A minibinder for a Pseudovibrio protein-tyrosine-phosphatase

The surface that the binder covered on this Pseudovibrio protein-tyrosine-phosphatase was made mostly of loops. One stretch presented a tryptophan, a histidine and two basic residues, another presented an aspartate and two neighbouring tyrosines, and a leucine and a few polar helix residues added to the patch.

The target sequence: MVVKQRRVLFVCLGNICRSPLAEGVFRHHVKQAGLEEQIYVDSAGTANWHRGKKPDIRSIQTAQKHGIDISNQEARQLEDEDFEKFHYIVAMDSTNLANIQAKAPYLHTANVRLLLQDEQKDVPDPYYGANEGFDEVYELVRGGTYNFLQEIRDVMEPTEI

The starting binder, 83 residues long: QKIDFSKMTHEEFFKRYSELLELAKKGDPNPLKEMAKEMAEMMGMSPEEAEKLLKEKGFGDDFDPDDDSAFDVLDEMMFKIKQ

Structure prediction before any mutation:
């Protein structure tokens, strides 16, 4: 029997710092809610320069401090097919959002949005910064992905949950 | 106009690199090589030191715009400039 899934894609620039962390933390929230079979998660980047690389070691270490393993992820670029495969494409910042919208096929079904849309707030890019920036990213991502999961649950039919 | 790489964001660097890489693929690698030289000089290298380093890192006469390793070289220089 095929379980109908809701599919979520987190997107940042390189898919090595922010969106791998968002994927891992969101998957953790989904597991804690018992929704692993109903909700699928992945991540991608708007750029291709880090394709095939593992997440940044600083992001891996930050997730690990909170019991989350992201070390098996590999960076990939956002593709046109993602706009049909995923119900939600979630940008880490407003620049990511603009780039996703510019790439989007004219006729697509994905809900493209900002992670912290209600706050109108960006998850800052920690790439060139100090290690403390990764802790800030984690806290924003933890709260934002938790709230986003609740938003998805609110629109799920009772038979899905 | 000289670019202050210490103020360049990750997004701005990627965009600028991608633009100059496209010129290199069309047969004009000099703008990309000049950016690499400017970054090296901003790190405190003399023009001679910069040219020697960049030649060793594949930015010499045998530069290959289809070799992705050039990005990694310049990205590492950005890390050093921003520290």
């Amino acid at each position: 029997m095929v379980v109908k899934q809701r599919r979520v894609l987190f997107v940042c620039l390189g898919n090595i710092c922010r969106s791998p962390l968002a994927e891992g933390v969101f998957r953790h929230h989904v597991k804690q809610a018992g929704l692993e079979e109903q909700i699928y998660v992945d991540s991608a980047g708007t750029a291709n320069w880090h394709r095939g690389k593992k997440p940044d070691i600083r992001s891996i270490q930050t997730a690990q401090k909170h019991g989350i393993d992201i070390s098996n992820q590999e960076a990939r670029q956002l593709e046109d097919e993602d706009f049909e495969k995923f119900h939600y494409i979630v940008a880490m910042d407003s620049t990511n959002l603009a780039n996703i919208q510019a790439k989007a096929p004219y006729l697509h079904t994905a809900n493209v949005r900002l992670l912290l849309q209600d706050e109108q707030k960006d998850v800052p890019d920690p790439y060139y910064g100090a290690n403390e920036g990764f802790d800030e990213v984690y806290e924003l991502v933890r709260g934002g992905t938790y709230n986003f999961l609740q938003e998805i649950r609110d629109v799920m039919e009772p038979t899905e949950i | 106009q000289k670019i202050d790489f210490s103020k360049m964001t990750h997004e701005e660097f990627f965009k600028r690199y991608s633009e100059l890489l496209e010129l290199a693929k069309k047969g004009d690698p000099n703008p990309l090589k000049e950016m690499a030289k400017e970054m090296a000089e901003m790190m405190g290298m003399s023009p001679e030191e910069a040219e020697k380093l960049l030649k060793e890192k594949g930015f010499g006469d045998d530069f290959d715009p289809d070799d992705d390793s050039a990005f990694d070289v310049l990205d590492e220089m950005m890390f050093k400039i921003k520290q």

The binder met this surface with its first and fourth helices. All the structures and changes in binding came from computation, and none from measurement.

1. The first step changed binder Tyr17 to Glu and Asp72 to Leu. Predicted affinity stood below that of the starting design, which remained the working design. Tyr17, in helix 1, had rested against target Trp49, and Asp72, in helix 4, had formed a salt bridge with target Lys53. The variant could not be placed reliably, and either loss might have been responsible.

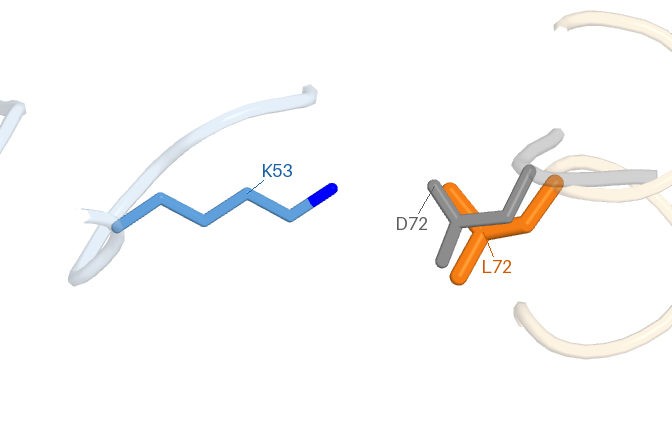
Asp72 to Leu near target Lys53, overlaid on the earlier pose, with the old side chain gray, the new one orange and the target blue. Dashes in these pictures mark polar contacts in a single prediction; the description keeps to bonds found in a majority of the models.

2. Next came Phe14 to Ile, Met78 to Leu and Phe79 to Lys. Predicted affinity was essentially unaltered, and none was kept. In helix 1, Ile14 retained target Ala47 and Trp49 and added Leu13. In helix 4, Leu78 still touched target Tyr128, while Lys79 kept both target tyrosines and gained a hydrogen bond to Tyr127. Binder His10 and Phe71 also reached target His50, so extra contacts did not guarantee a gain.

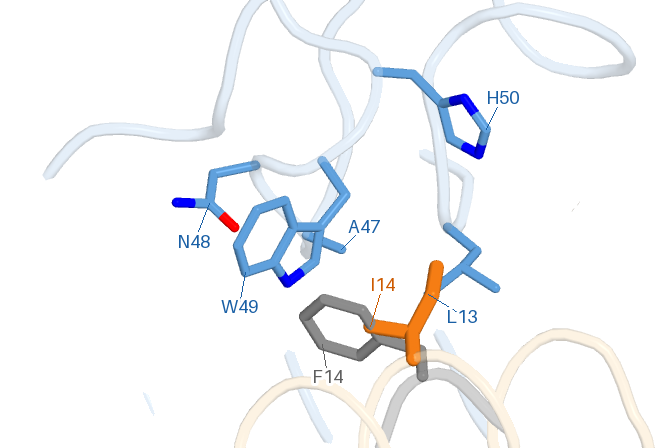
Phe14 to Ile among target Leu13, Ala47 and Trp49.

3. With Ser18 to Pro, Phe71 to Leu and Asp75 to Tyr in the binder, predicted affinity fell, and the set was dropped. Ser18 had grazed target Trp49, Phe71 had packed against it from helix 4, and Asp75 had hydrogen-bonded to target Tyr127 and Tyr128. No dependable pose emerged. Proline might have strained helix 1, but the causes could not be separated.

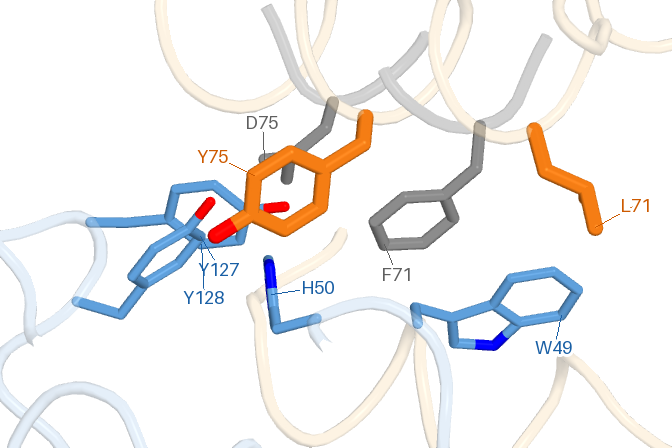
Asp75 to Tyr and Phe71 to Leu, overlaid on the earlier pose, near target Trp49, His50, Tyr127 and Tyr128.

4. Given Asp68 to Leu, Phe71 to Lys and Phe79 to Tyr, all in helix 4, affinity was expected to decrease, so the working design stayed. The old residues had respectively brushed target Arg51, met Trp49 and lain against the tyrosine pair. The new contacts were uncertain, though trading the Phe71 ring for a charge was one plausible cost.

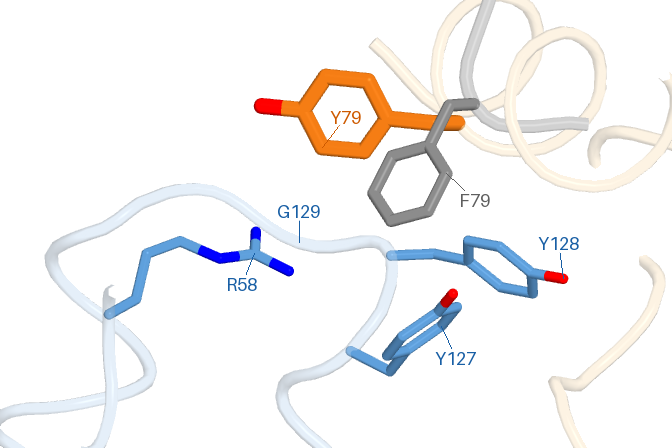
Phe79 to Tyr beside target Arg58, Tyr127 and Tyr128.

5. After Phe14 to Trp, Phe71 to Arg and Asp75 to Asn, modelled affinity lay below that of the working design, and the variant was discarded. Two rings that had touched target Trp49 changed along with the carboxylate that had engaged the target tyrosines. Without a trustworthy pose, no single substitution could be blamed.

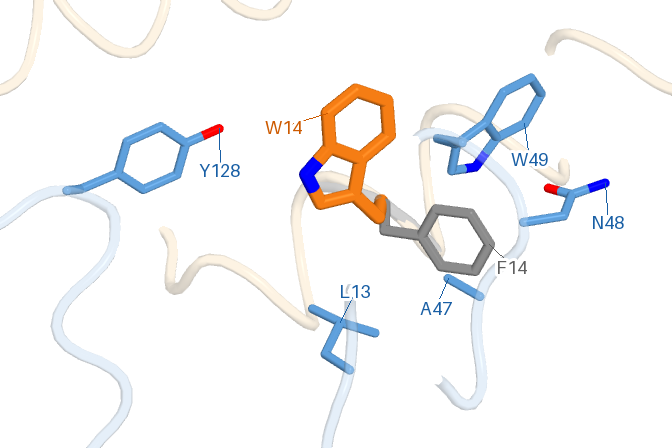
Phe14 to Trp, overlaid on the earlier pose, near target Leu13, Ala47 and Trp49.

6. For Ser18 to Leu alone, the prediction was roughly unaltered affinity, and serine stayed. Its faint contact with target Trp49 disappeared, and binder Tyr17 and Leu21 also came away from that ring. The contacts did not explain why this cost so little.

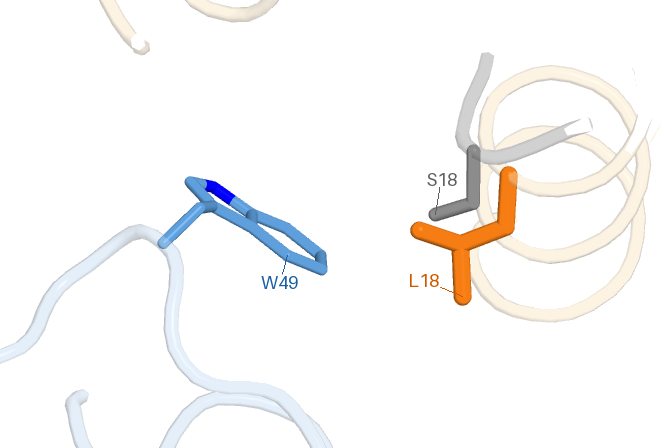
Ser18 to Leu beside target Trp49.

7. When Asp75 to Trp went into the binder, computed affinity fell, and aspartate was retained. A small acceptor of hydrogen bonds from target Tyr127 and Tyr128 had become a bulky ring, and the complex was no longer well defined. The position probably needed compactness, polarity or both.

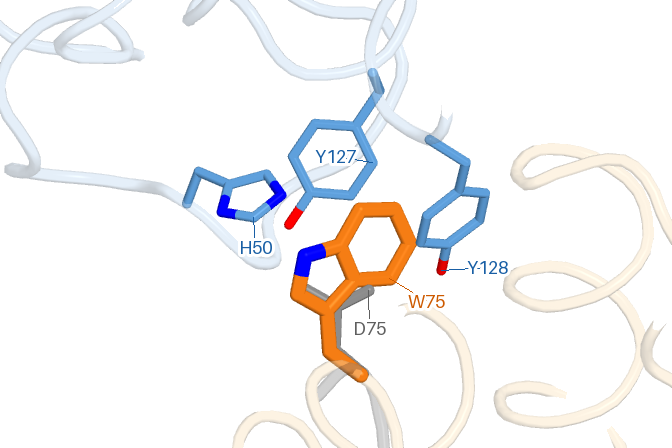
Asp75 to Trp, overlaid on the earlier pose, near target His50, Tyr127 and Tyr128.

8. With Phe71 to Trp, Asp75 to Met and Phe79 to Val, affinity was predicted to decrease, and nothing was carried forward. These positions had linked helix 4 to target Trp49, Tyr127 and Tyr128, and the variant found no convincing placement. Losing the Asp75 hydrogen bonds may have contributed, alongside the two changes in size.

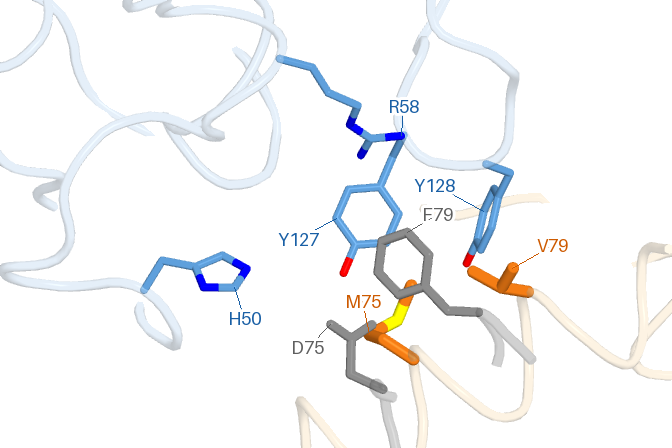
Asp75 to Met and Phe79 to Val near target His50, Arg58, Tyr127 and Tyr128.

9. After His10 to Asn and Phe79 to Lys, predicted affinity stood above that of the working design, and both were adopted. In helix 1, Asn10 kept the hydrogen bond to target Asp125 and added one to Tyr128, which lost its bond to binder Asp75. Lys79 left target Tyr128 but hydrogen-bonded to Tyr127. Binder Asp68 gained a salt bridge with target Arg51, and binder Phe14 and Phe71 reached target His50. Lys79 had appeared in step 2 without benefit, but in different company, so the credit could not be divided.

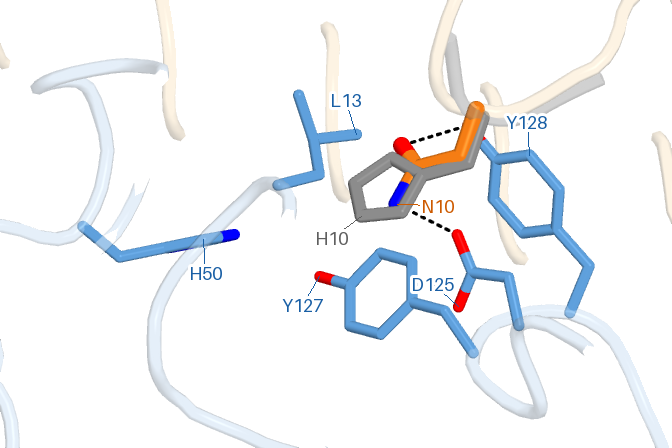
His10 to Asn among target Leu13, Asp125, Tyr127 and Tyr128.

10. For Tyr17 to Ser, predicted affinity was severely compromised, and tyrosine stayed. The ring had lain against target Trp49, and without it no reliable pose remained. Since step 6 had lost that contact harmlessly, the large side chain may also have supported the binder's own structure.

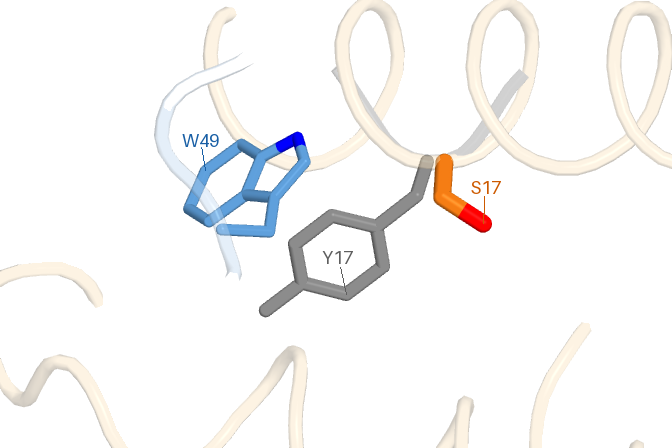
Tyr17 to Ser, overlaid on the earlier pose, beside target Trp49.

11. When Asp75 to Tyr entered on its own, modelled affinity fell sharply, and the substitution was rejected. Aspartate had packed against target Tyr127 and hydrogen-bonded to it, whereas the variant had no clear binding mode. As in step 7, a large aromatic seemed a poor replacement for the carboxylate.

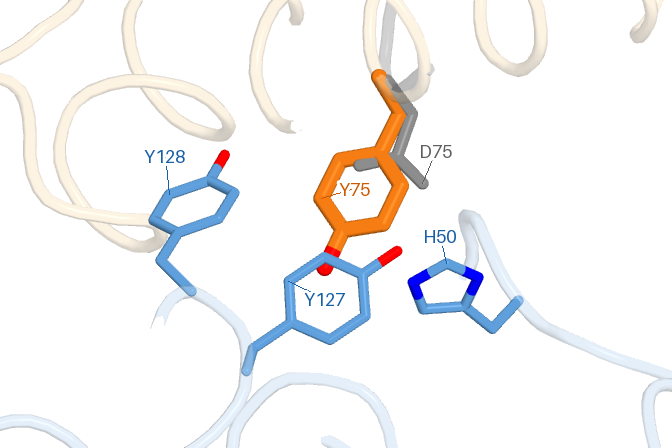
Asp75 to Tyr, overlaid on the earlier pose, near target His50, Tyr127 and Tyr128.

12. With Ser18 to Thr, affinity was expected to increase, and this became the working design. Ser18 had by then formed a hydrogen bond to target Trp49, which threonine preserved, and binder Lys79 gained packing against target Tyr128. The added methyl group perhaps steadied the hydroxyl, a group that leucine and proline had lacked.

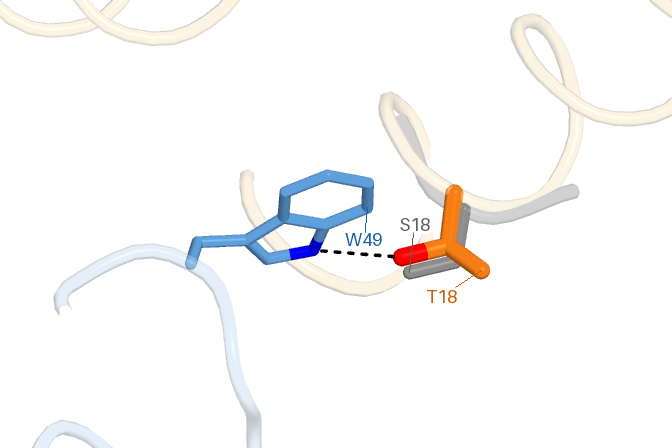
Ser18 to Thr beside target Trp49.

13. After Leu53 to Tyr in binder helix 3, predicted affinity stood far below that of the working design, so leucine remained. It had made no lasting contact with the target, yet the variant could not be positioned with confidence. The interface offered no explanation, although the larger ring might have disturbed the binder's fold.

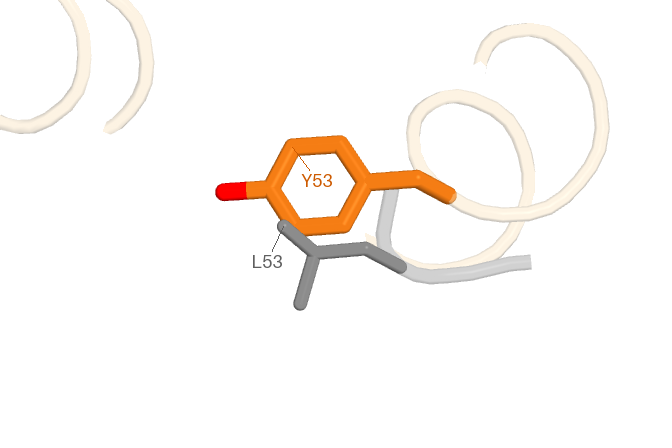
Binder Leu53 to Tyr, with no target residue near enough to draw.

14. For Phe14 to His, Leu21 to Val and Ala70 to Leu, the prediction was improved affinity, and all three were kept. His14 held target Leu13, Ala47 and Trp49 but lost His50, and Val21 still touched target Trp49. Binder position 70, in helix 4, had no steady target contact before or after, and Asn10 lost its hydrogen bond to target Tyr128. These contacts left the gain unexplained.

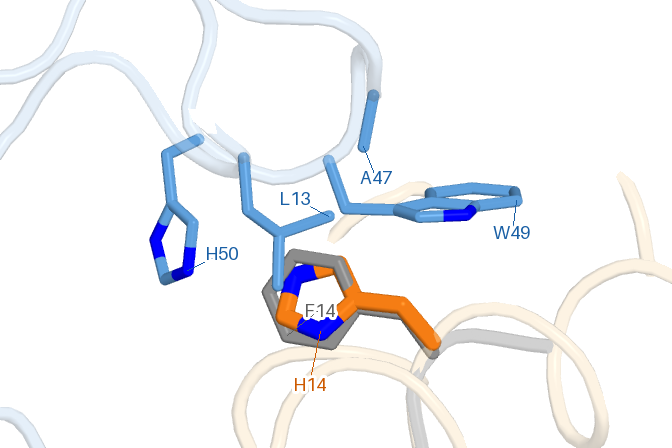
Phe14 to His among target Leu13, Ala47, Trp49 and His50.

15. When Tyr17 to Phe and Asp68 to Gln went in, computed affinity rose, and both joined the working design. Phe17 still leaned on target Trp49, suggesting that the hydroxyl was dispensable. Gln68 exchanged the salt bridge for packing against target Arg51 and hydrogen bonds to the backbone of Trp49 and Arg51. An amide can both donate and accept such bonds, which may have suited this loop, but neither substitution was tried alone.

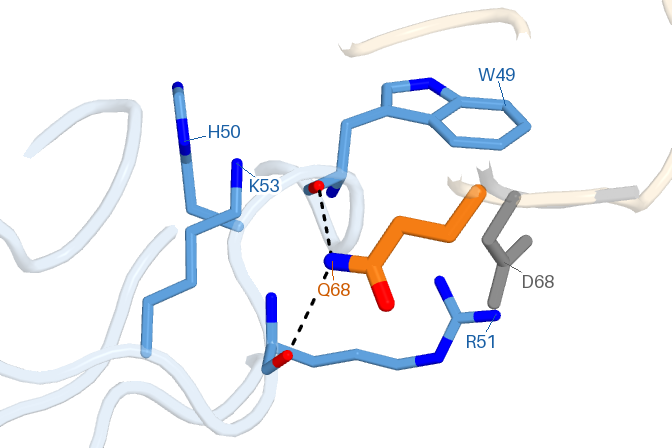
Asp68 to Gln beside target Trp49, His50, Arg51 and Lys53.

16. Given Asn10 to Asp, affinity was expected to decrease greatly, and asparagine stayed. It had hydrogen-bonded to target Asp125 while nestling among Leu13, Tyr127 and Tyr128. The variant had no credible pose. Because the shape hardly changed, repulsion from target Asp125 seemed the likely cause.

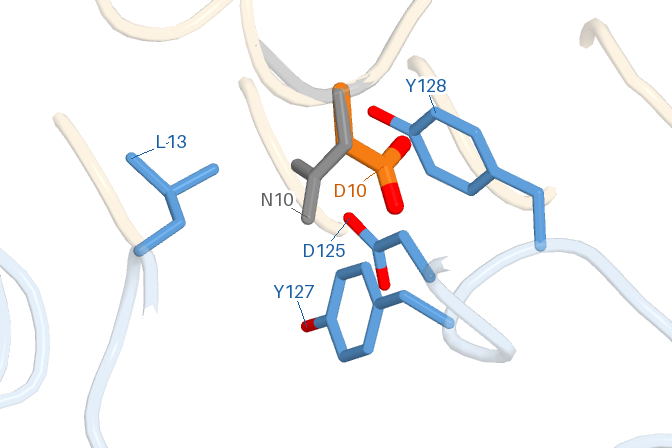
Asn10 to Asp, overlaid on the earlier pose, among target Leu13, Asp125, Tyr127 and Tyr128.

The best design overall emerged from step 15 and was predicted to bind far better than the start. It carried Asn10, His14, Phe17, Thr18, Val21, Gln68, Leu70 and Lys79.

Its sequence: QKIDFSKMTNEEFHKRFTELVELAKKGDPNPLKEMAKEMAEMMGMSPEEAEKLLKEKGFGDDFDPDDQSLFDVLDEMMKKIKQ

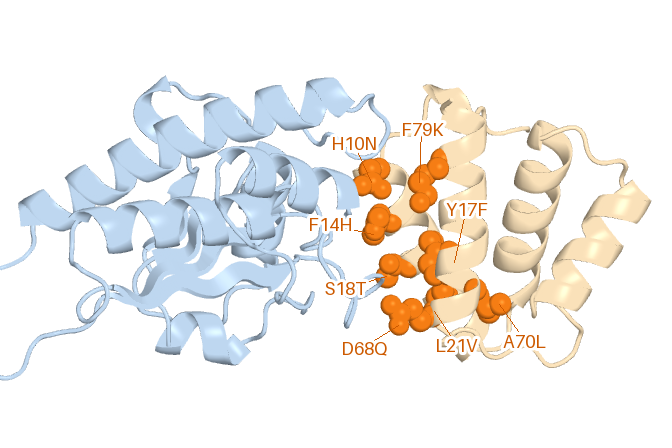
The whole final complex, with the target pale blue, the binder pale orange and side chains that differ from the start as orange spheres.

What, then, did this target want from a binder? Around target Trp49, the predictions favored rings at binder positions 14, 17 and 71, a modest hydrophobic side chain at 21 and threonine at 18. Along the same loop, binder Gln68 engaged the backbone and Asp72 paired with target Lys53. At the other loop, they favored a neutral hydrogen-bond donor at binder position 10 facing target Asp125, and aspartate at 75 facing target Tyr127, with binder Met78, Lys79 and Lys82 packed along the tyrosines.

The predictions argued against a negative charge at binder position 10, serine at 17, bulky aromatics at 75 and tyrosine at 53, away from the interface. Every variant that replaced Phe71 was also predicted to bind more weakly, though each carried other substitutions.